Biochemist: The target is a PqqD family protein from Acidobacteriaceae: MGRPAPQLRSIVDQDGAVVLNSARNQITSLDAMGGYIWRRLELGMAREEIVHHLVEQTGEDVATVERDINEFFLDLASRSLLTDVPTTLRPQEGR

The starting minibinder is: SPKFHVTTFQLGPEPISKKERKKQLNEFLKQIPPANKKKFAILYYEDREIIRERAEAAAAAGGGAAAAANN

Co-folded model of the target and the binder:
């Protein structure tokens, strides 16, 4: 399950987030919705619970929200911001 | 396609001119939400200060060895 990488520093509010990774010499900016999810990740909220919160907030169907969150987690992992993200979250094609 | 906008700025480590760094920084700042500019500035300058402090500490340790060779 995805977890923030160690030794990150961030500033998060309702309008977005900025995350500093000193070990990788990078700063990442997240928009408002990305920041909302990032805060929940920092608090240790499970992916399933984050999906439920977004479904309630947006009214979108669960499958769409789940796909969007999985893609976001993979993107954050590719930027070394999340650890423990299984590659099985990536959507499969042609099954 | 992604519902979430994510933008990353590389702080280094490659040496580049101050002019080129300012150019890259300005391009990054144009891409991010306006509300994130202050957040970025806080974290960016805190990181620069930490790097400067580490470099000064490393120089003091290495400088002590060099000074011993003189005296």

Structural biologist: All structures and outcomes here are computed, with no measured affinities behind them.

Biochemist: What do F9L and F40L do to the starting design?

Structural biologist: Predicted binding is essentially unchanged, so the start remains our reference. Binder position 9 pairs with target I27 through its backbone, which leucine does too, and L40 still rests against I27. Neither contact seems to require an aromatic ring.

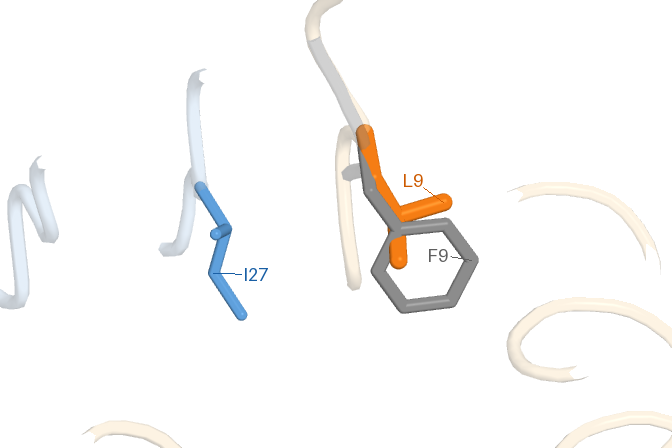
F9L beside target I27, with the old side chain gray, the new one orange and target residues blue. Only one of the repeated predictions is pictured each time, with dashes for its possible hydrogen bonds; the text goes by what most predictions agree on, which may be fewer bonds.

Biochemist: And G12S with L43I?

Structural biologist: Predicted binding stays about level, and neither is kept. Binder position 12 only grazes target N25 either way. I43 loses target V18 but still covers I11 and L20, apparently enough hydrophobic contact.

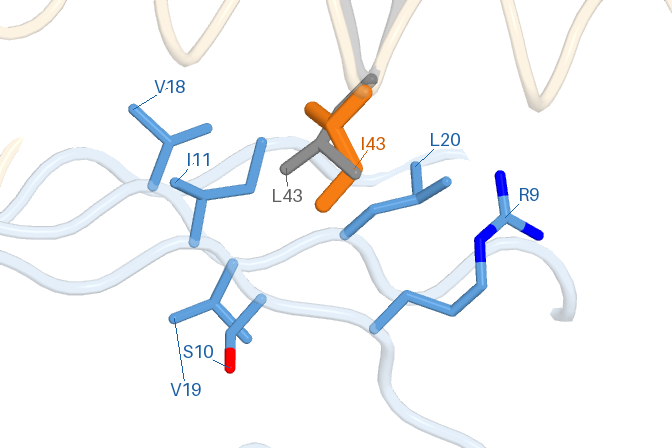
L43I with target R9, I11, V18 and L20.

Biochemist: What about A35I and E46R?

Structural biologist: That design is predicted to bind worse. I35 touches target D15 as alanine did, but R46 forfeits the salt bridge to target R9. Placing two positive charges close together may be the cost, though the changes aren't separated.

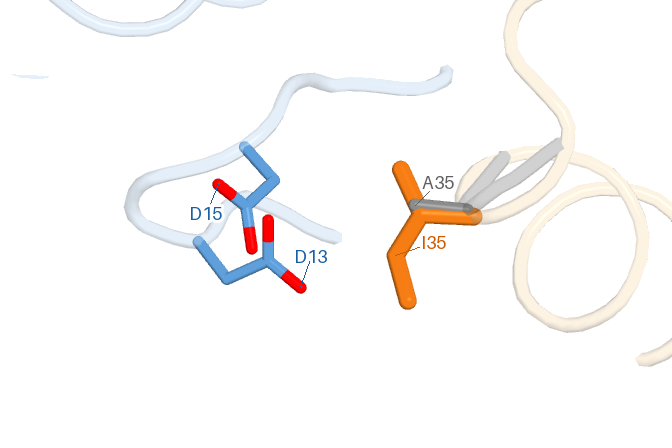
A35I near target D13 and D15.

Biochemist: How do H5Q and L11I fare?

Structural biologist: Predicted binding is improved, and this becomes the reference. Q5 retains histidine's backbone hydrogen bonds to target D31. The binder's I11 keeps its backbone bond to target N25 and contact with I27, while packing less widely. Elsewhere, binder I50 and R54 now reach target S22. Isoleucine generally suits strands, but the contacts don't single out a cause.

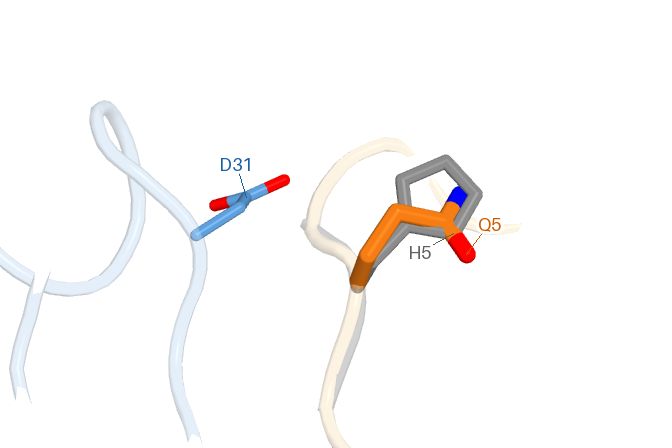
H5Q beside target D31.

Biochemist: What happens with I42E and I50F?

Structural biologist: They reduce predicted binding. E42 puts a charge against the target's hydrophobic I11, where isoleucine sat. F50 loses target S22, and binder R54 lets go of it too. Either change could be responsible.

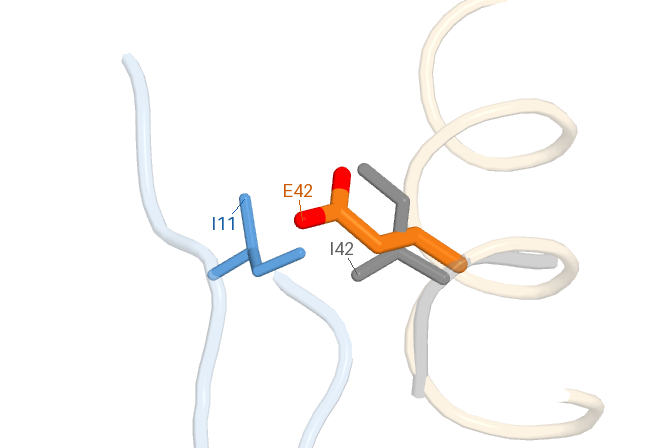
I42E beside target I11.

Biochemist: And T7V with F40V?

Structural biologist: The pair is predicted to bind worse. V7 preserves the backbone bond to target S29, while the smaller V40 keeps target V18 but loses I27. The binder's I50 and R54 also leave target S22. The blame can't be assigned from this round.

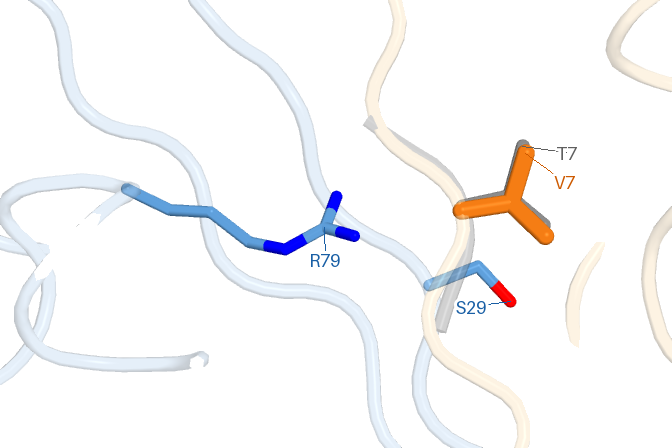
T7V with target S29 and R79.

Biochemist: What comes of L43M and Y44L?

Structural biologist: Predicted binding is reduced. M43 trades target S10 for R9 and I27, and L44 touches I27 as tyrosine did. Binder F40 loses target V18 and binder R54 loses its bond to S22, so the helix may sit less well.

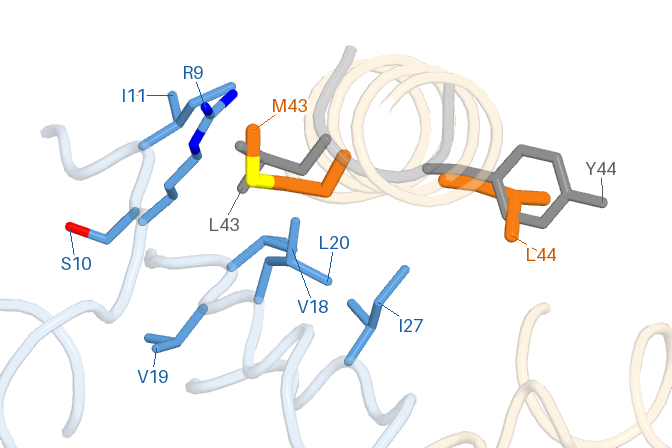
L43M and Y44L with target R9, I11, V18, L20 and I27.

Biochemist: How about V6T and F40M?

Structural biologist: This design is predicted to bind worse than the reference. M40 preserves phenylalanine's contacts. T6 gains a backbone hydrogen bond to target R79 but loses F72. A hydroxyl plausibly suits the oily surface of target L30 and F72 poorly, though the binder's helix also sheds contacts.

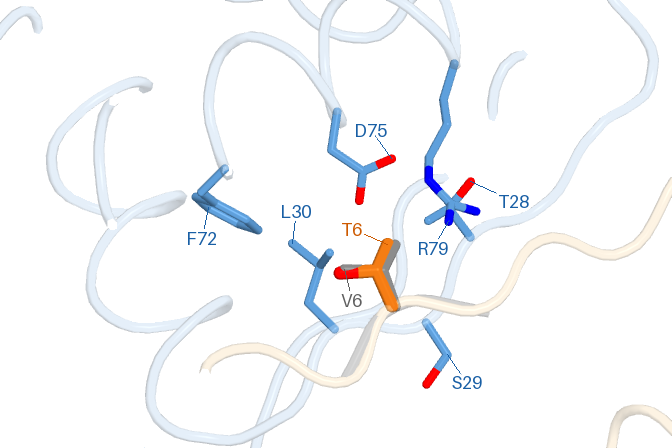
V6T with target L30, F72 and R79.

Biochemist: What do F4N and K39I give?

Structural biologist: Predicted binding is greatly reduced. Binder F4 lay among target M33, I37, D68 and F72; the small, polar asparagine keeps only M33 and F72. I39 still packs but cannot form lysine's salt bridge to target D13. Both losses probably matter, in unknown proportion.

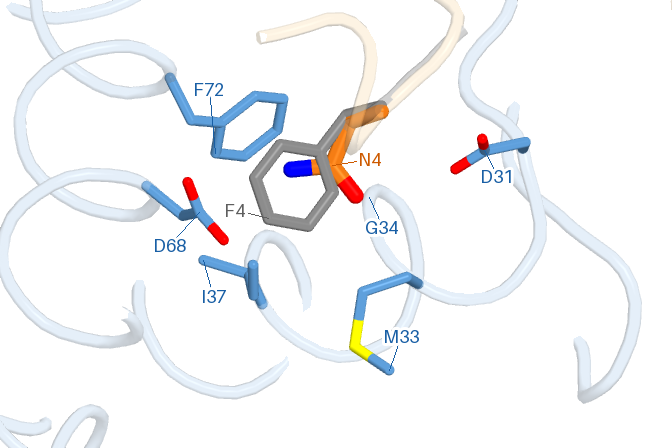
F4N with target M33, I37, D68 and F72.

Biochemist: And G12P with D47L?

Structural biologist: This pair is predicted to bind better and joins H5Q and L11I in the reference. Binder D47 touched only target L20, whereas leucine spreads across L20, S22, N25 and I27. Binder R54 also gains a hydrogen bond to N25. Replacing a charge on this partly hydrophobic patch is a plausible gain. P12 makes no lasting contact, but could help by stiffening its loop.

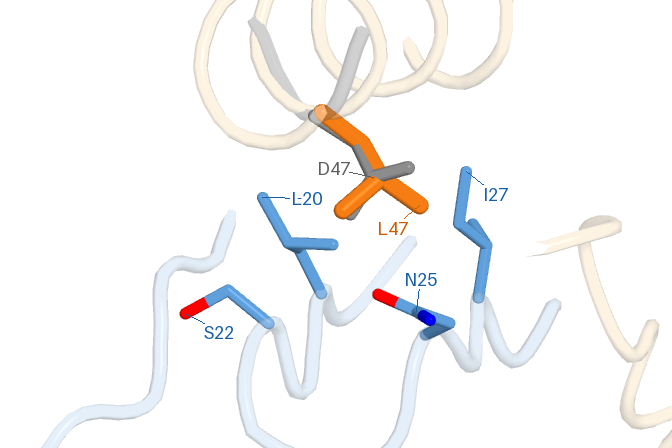
D47L with target L20, S22, N25 and I27.

Biochemist: What follows from Q5E and E46Q?

Structural biologist: Predicted binding is about the same, so the reference stands. E5 keeps the backbone bonds to target D31. Q46 replaces the salt bridge to target R9 with a hydrogen bond, suggesting a neutral polar partner suffices.

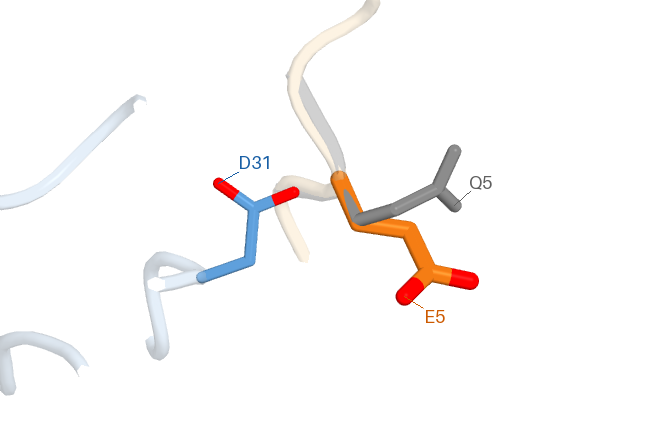
Q5E beside target D31.

Biochemist: How do S1Y and K39S do?

Structural biologist: Predicted binding is reduced. Y1 exchanges a backbone bond to target E60 for packing on T58, E60 and D68, plus a hydrogen bond to D68. The short S39 loses target D13 and A17. That salt bridge again looks useful, although it isn't isolated.

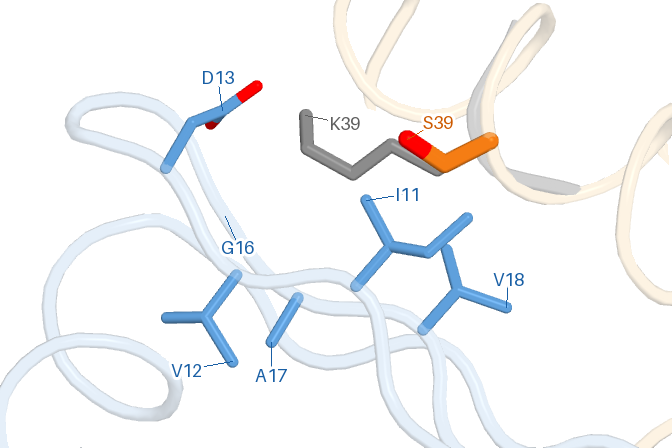
K39S with target I11, D13, A17 and V18.

Biochemist: What about Q10F with E46Q?

Structural biologist: Predicted binding is practically unchanged, and neither is adopted. F10 gives up hydrogen bonds to target R24, N25 and Q26 and simply leans on N25. Q46 again bonds to target R9. Binder Q10's polar network appears replaceable.

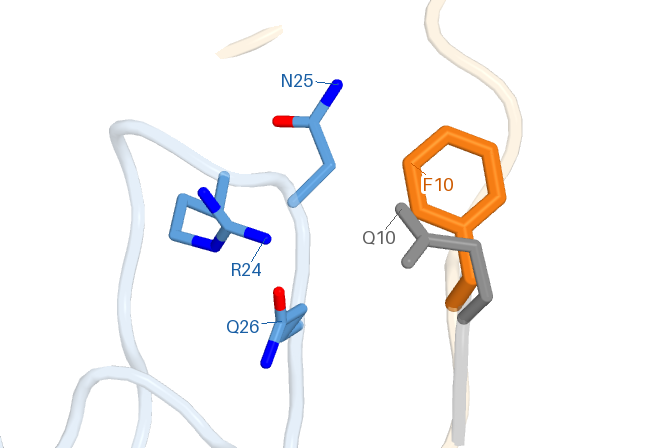
Q10F with target R24, N25 and Q26.

Biochemist: And V6I with A57E?

Structural biologist: They leave predicted binding roughly where it was. I6 holds target L30, F72 and R79 and adds D75, so a slightly larger hydrophobic group seems to fit without benefit. Binder position 57 stays clear of the target.

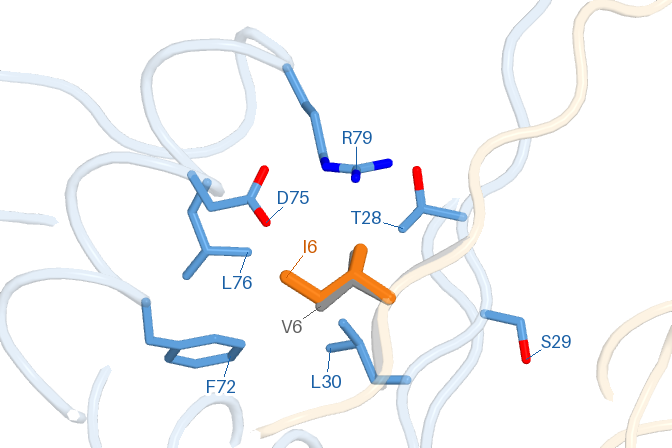
V6I with target L30, F72, D75 and R79.

Biochemist: What do S1V and L47Y do?

Structural biologist: That design is predicted to bind far worse. V1 loses the backbone bond to target E60. Y47 loses target I27 and hydrogen-bonds to N25, while binder R54's bond to N25 disappears. The ring may be too bulky, but these contacts don't fully explain so large a drop.

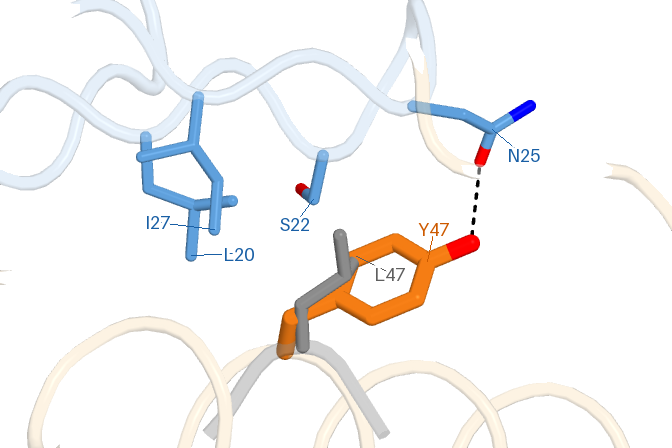
L47Y with target L20, S22, N25 and I27.

Biochemist: How about F9L with L43N?

Structural biologist: Predicted binding is nearly unchanged, and we keep the reference. L9 pairs with target I27 as before. N43 loses target R9, I11 and V19, but packs on V18, L20 and I27 and hydrogen-bonds to V18's backbone, which may compensate.

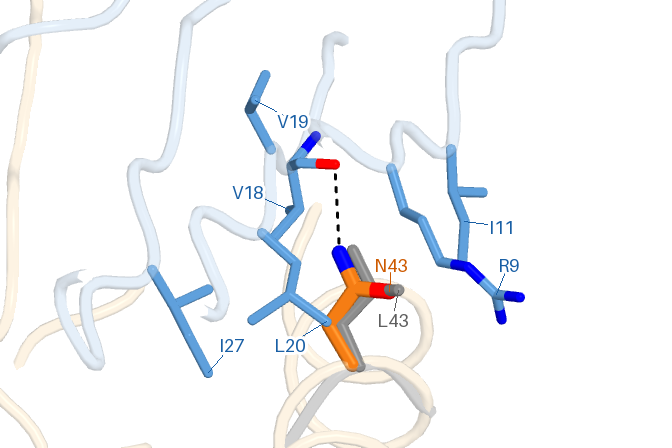
L43N with target I11, V18, L20 and I27.

Biochemist: And Q10M with L47I?

Structural biologist: Predicted binding holds about steady, so neither carries forward. M10 swaps hydrogen bonds for packing on target Q26. I47 retains target L20, S22 and N25 but misses I27, so losing I27 alone is unlikely to explain the tyrosine round.

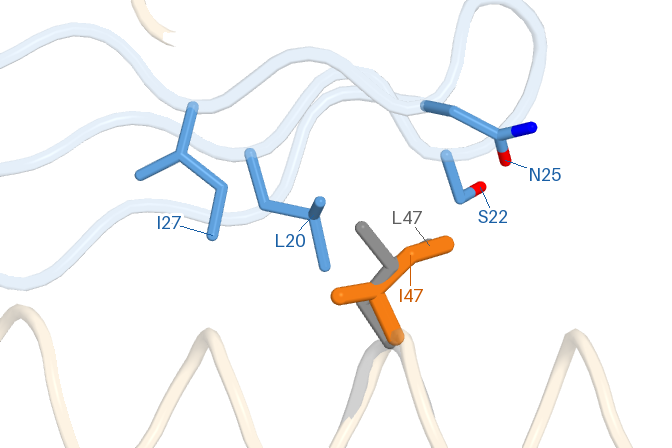
L47I with target L20, S22, N25 and I27.

Biochemist: What happens with N36R and K39V?

Structural biologist: Predicted binding is reduced. Binder N36 hydrogen-bonded to target S29 and the backbones of A17 and L30. Arginine abandons these and takes over the D13 salt bridge, which V39 cannot make. Moving the bridge apparently doesn't repay the lost bonds and packing.

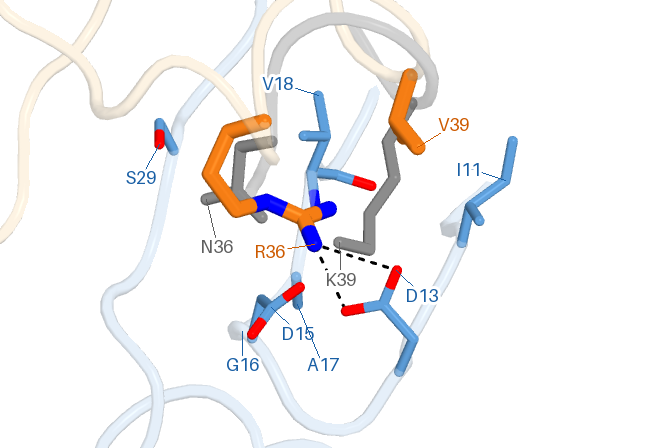
N36R and K39V with target D13, A17, V18 and S29.

Biochemist: What about K3P and F40V?

Structural biologist: Predicted binding is essentially unchanged, and the reference stays. P3 rests on target D68, where lysine merely brushed D31. V40 again loses target I27. That hints that T7V caused the earlier drop, though the reference and the accompanying change both differ here.

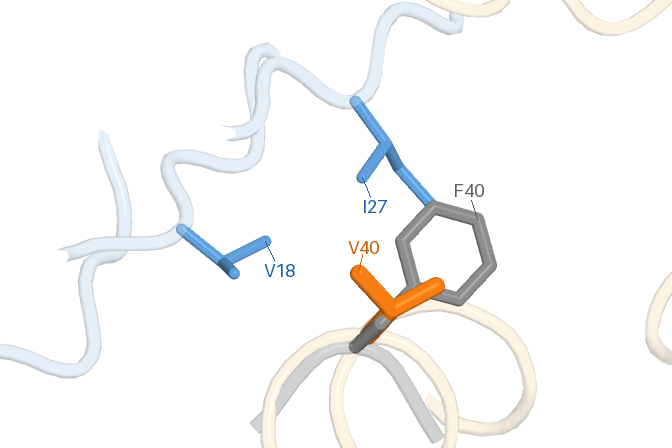
F40V with target V18 and I27.

Biochemist: Which design comes out best overall?

Structural biologist: The one carrying H5Q, L11I, G12P and D47L. It is predicted to bind far better than the start, with a confidently modelled interface: SPKFQVTTFQIPPEPISKKERKKQLNEFLKQIPPANKKKFAILYYELREIIRERAEAAAAAGGGAAAAANN

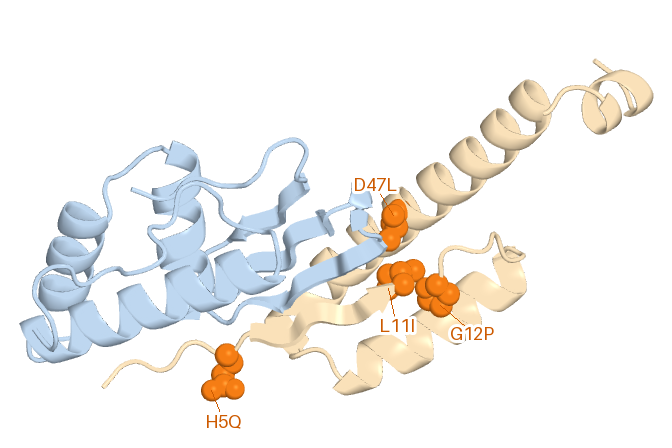
The final complex, with the target pale blue, the binder pale orange and side chains that differ from the start as orange spheres.

Biochemist: So what does this target want from a binder?

Structural biologist: The predictions favor a strand, binder positions 5 to 11, pairing its backbone with target D31, S29, I27 and N25. They favor a large hydrophobic side chain at binder position 4, against target M33, I37 and F72, and valine or isoleucine at 6, against target L30 and F72.

On the binder's helix, they favor asparagine at 36 for hydrogen bonding, lysine at 39 for target D13, and leucine or isoleucine at 47 beside target L20. Binder position 46 accepts glutamate or glutamine opposite target R9, while 9, 10, 40 and 43 tolerate some variety.

Because changes came in pairs, the cautions are inferences. The predictions argue against polar replacements at binder positions 4 and 6, charge at 42, arginine at 36 or 46, losing lysine at 39, and a bulky ring at 47.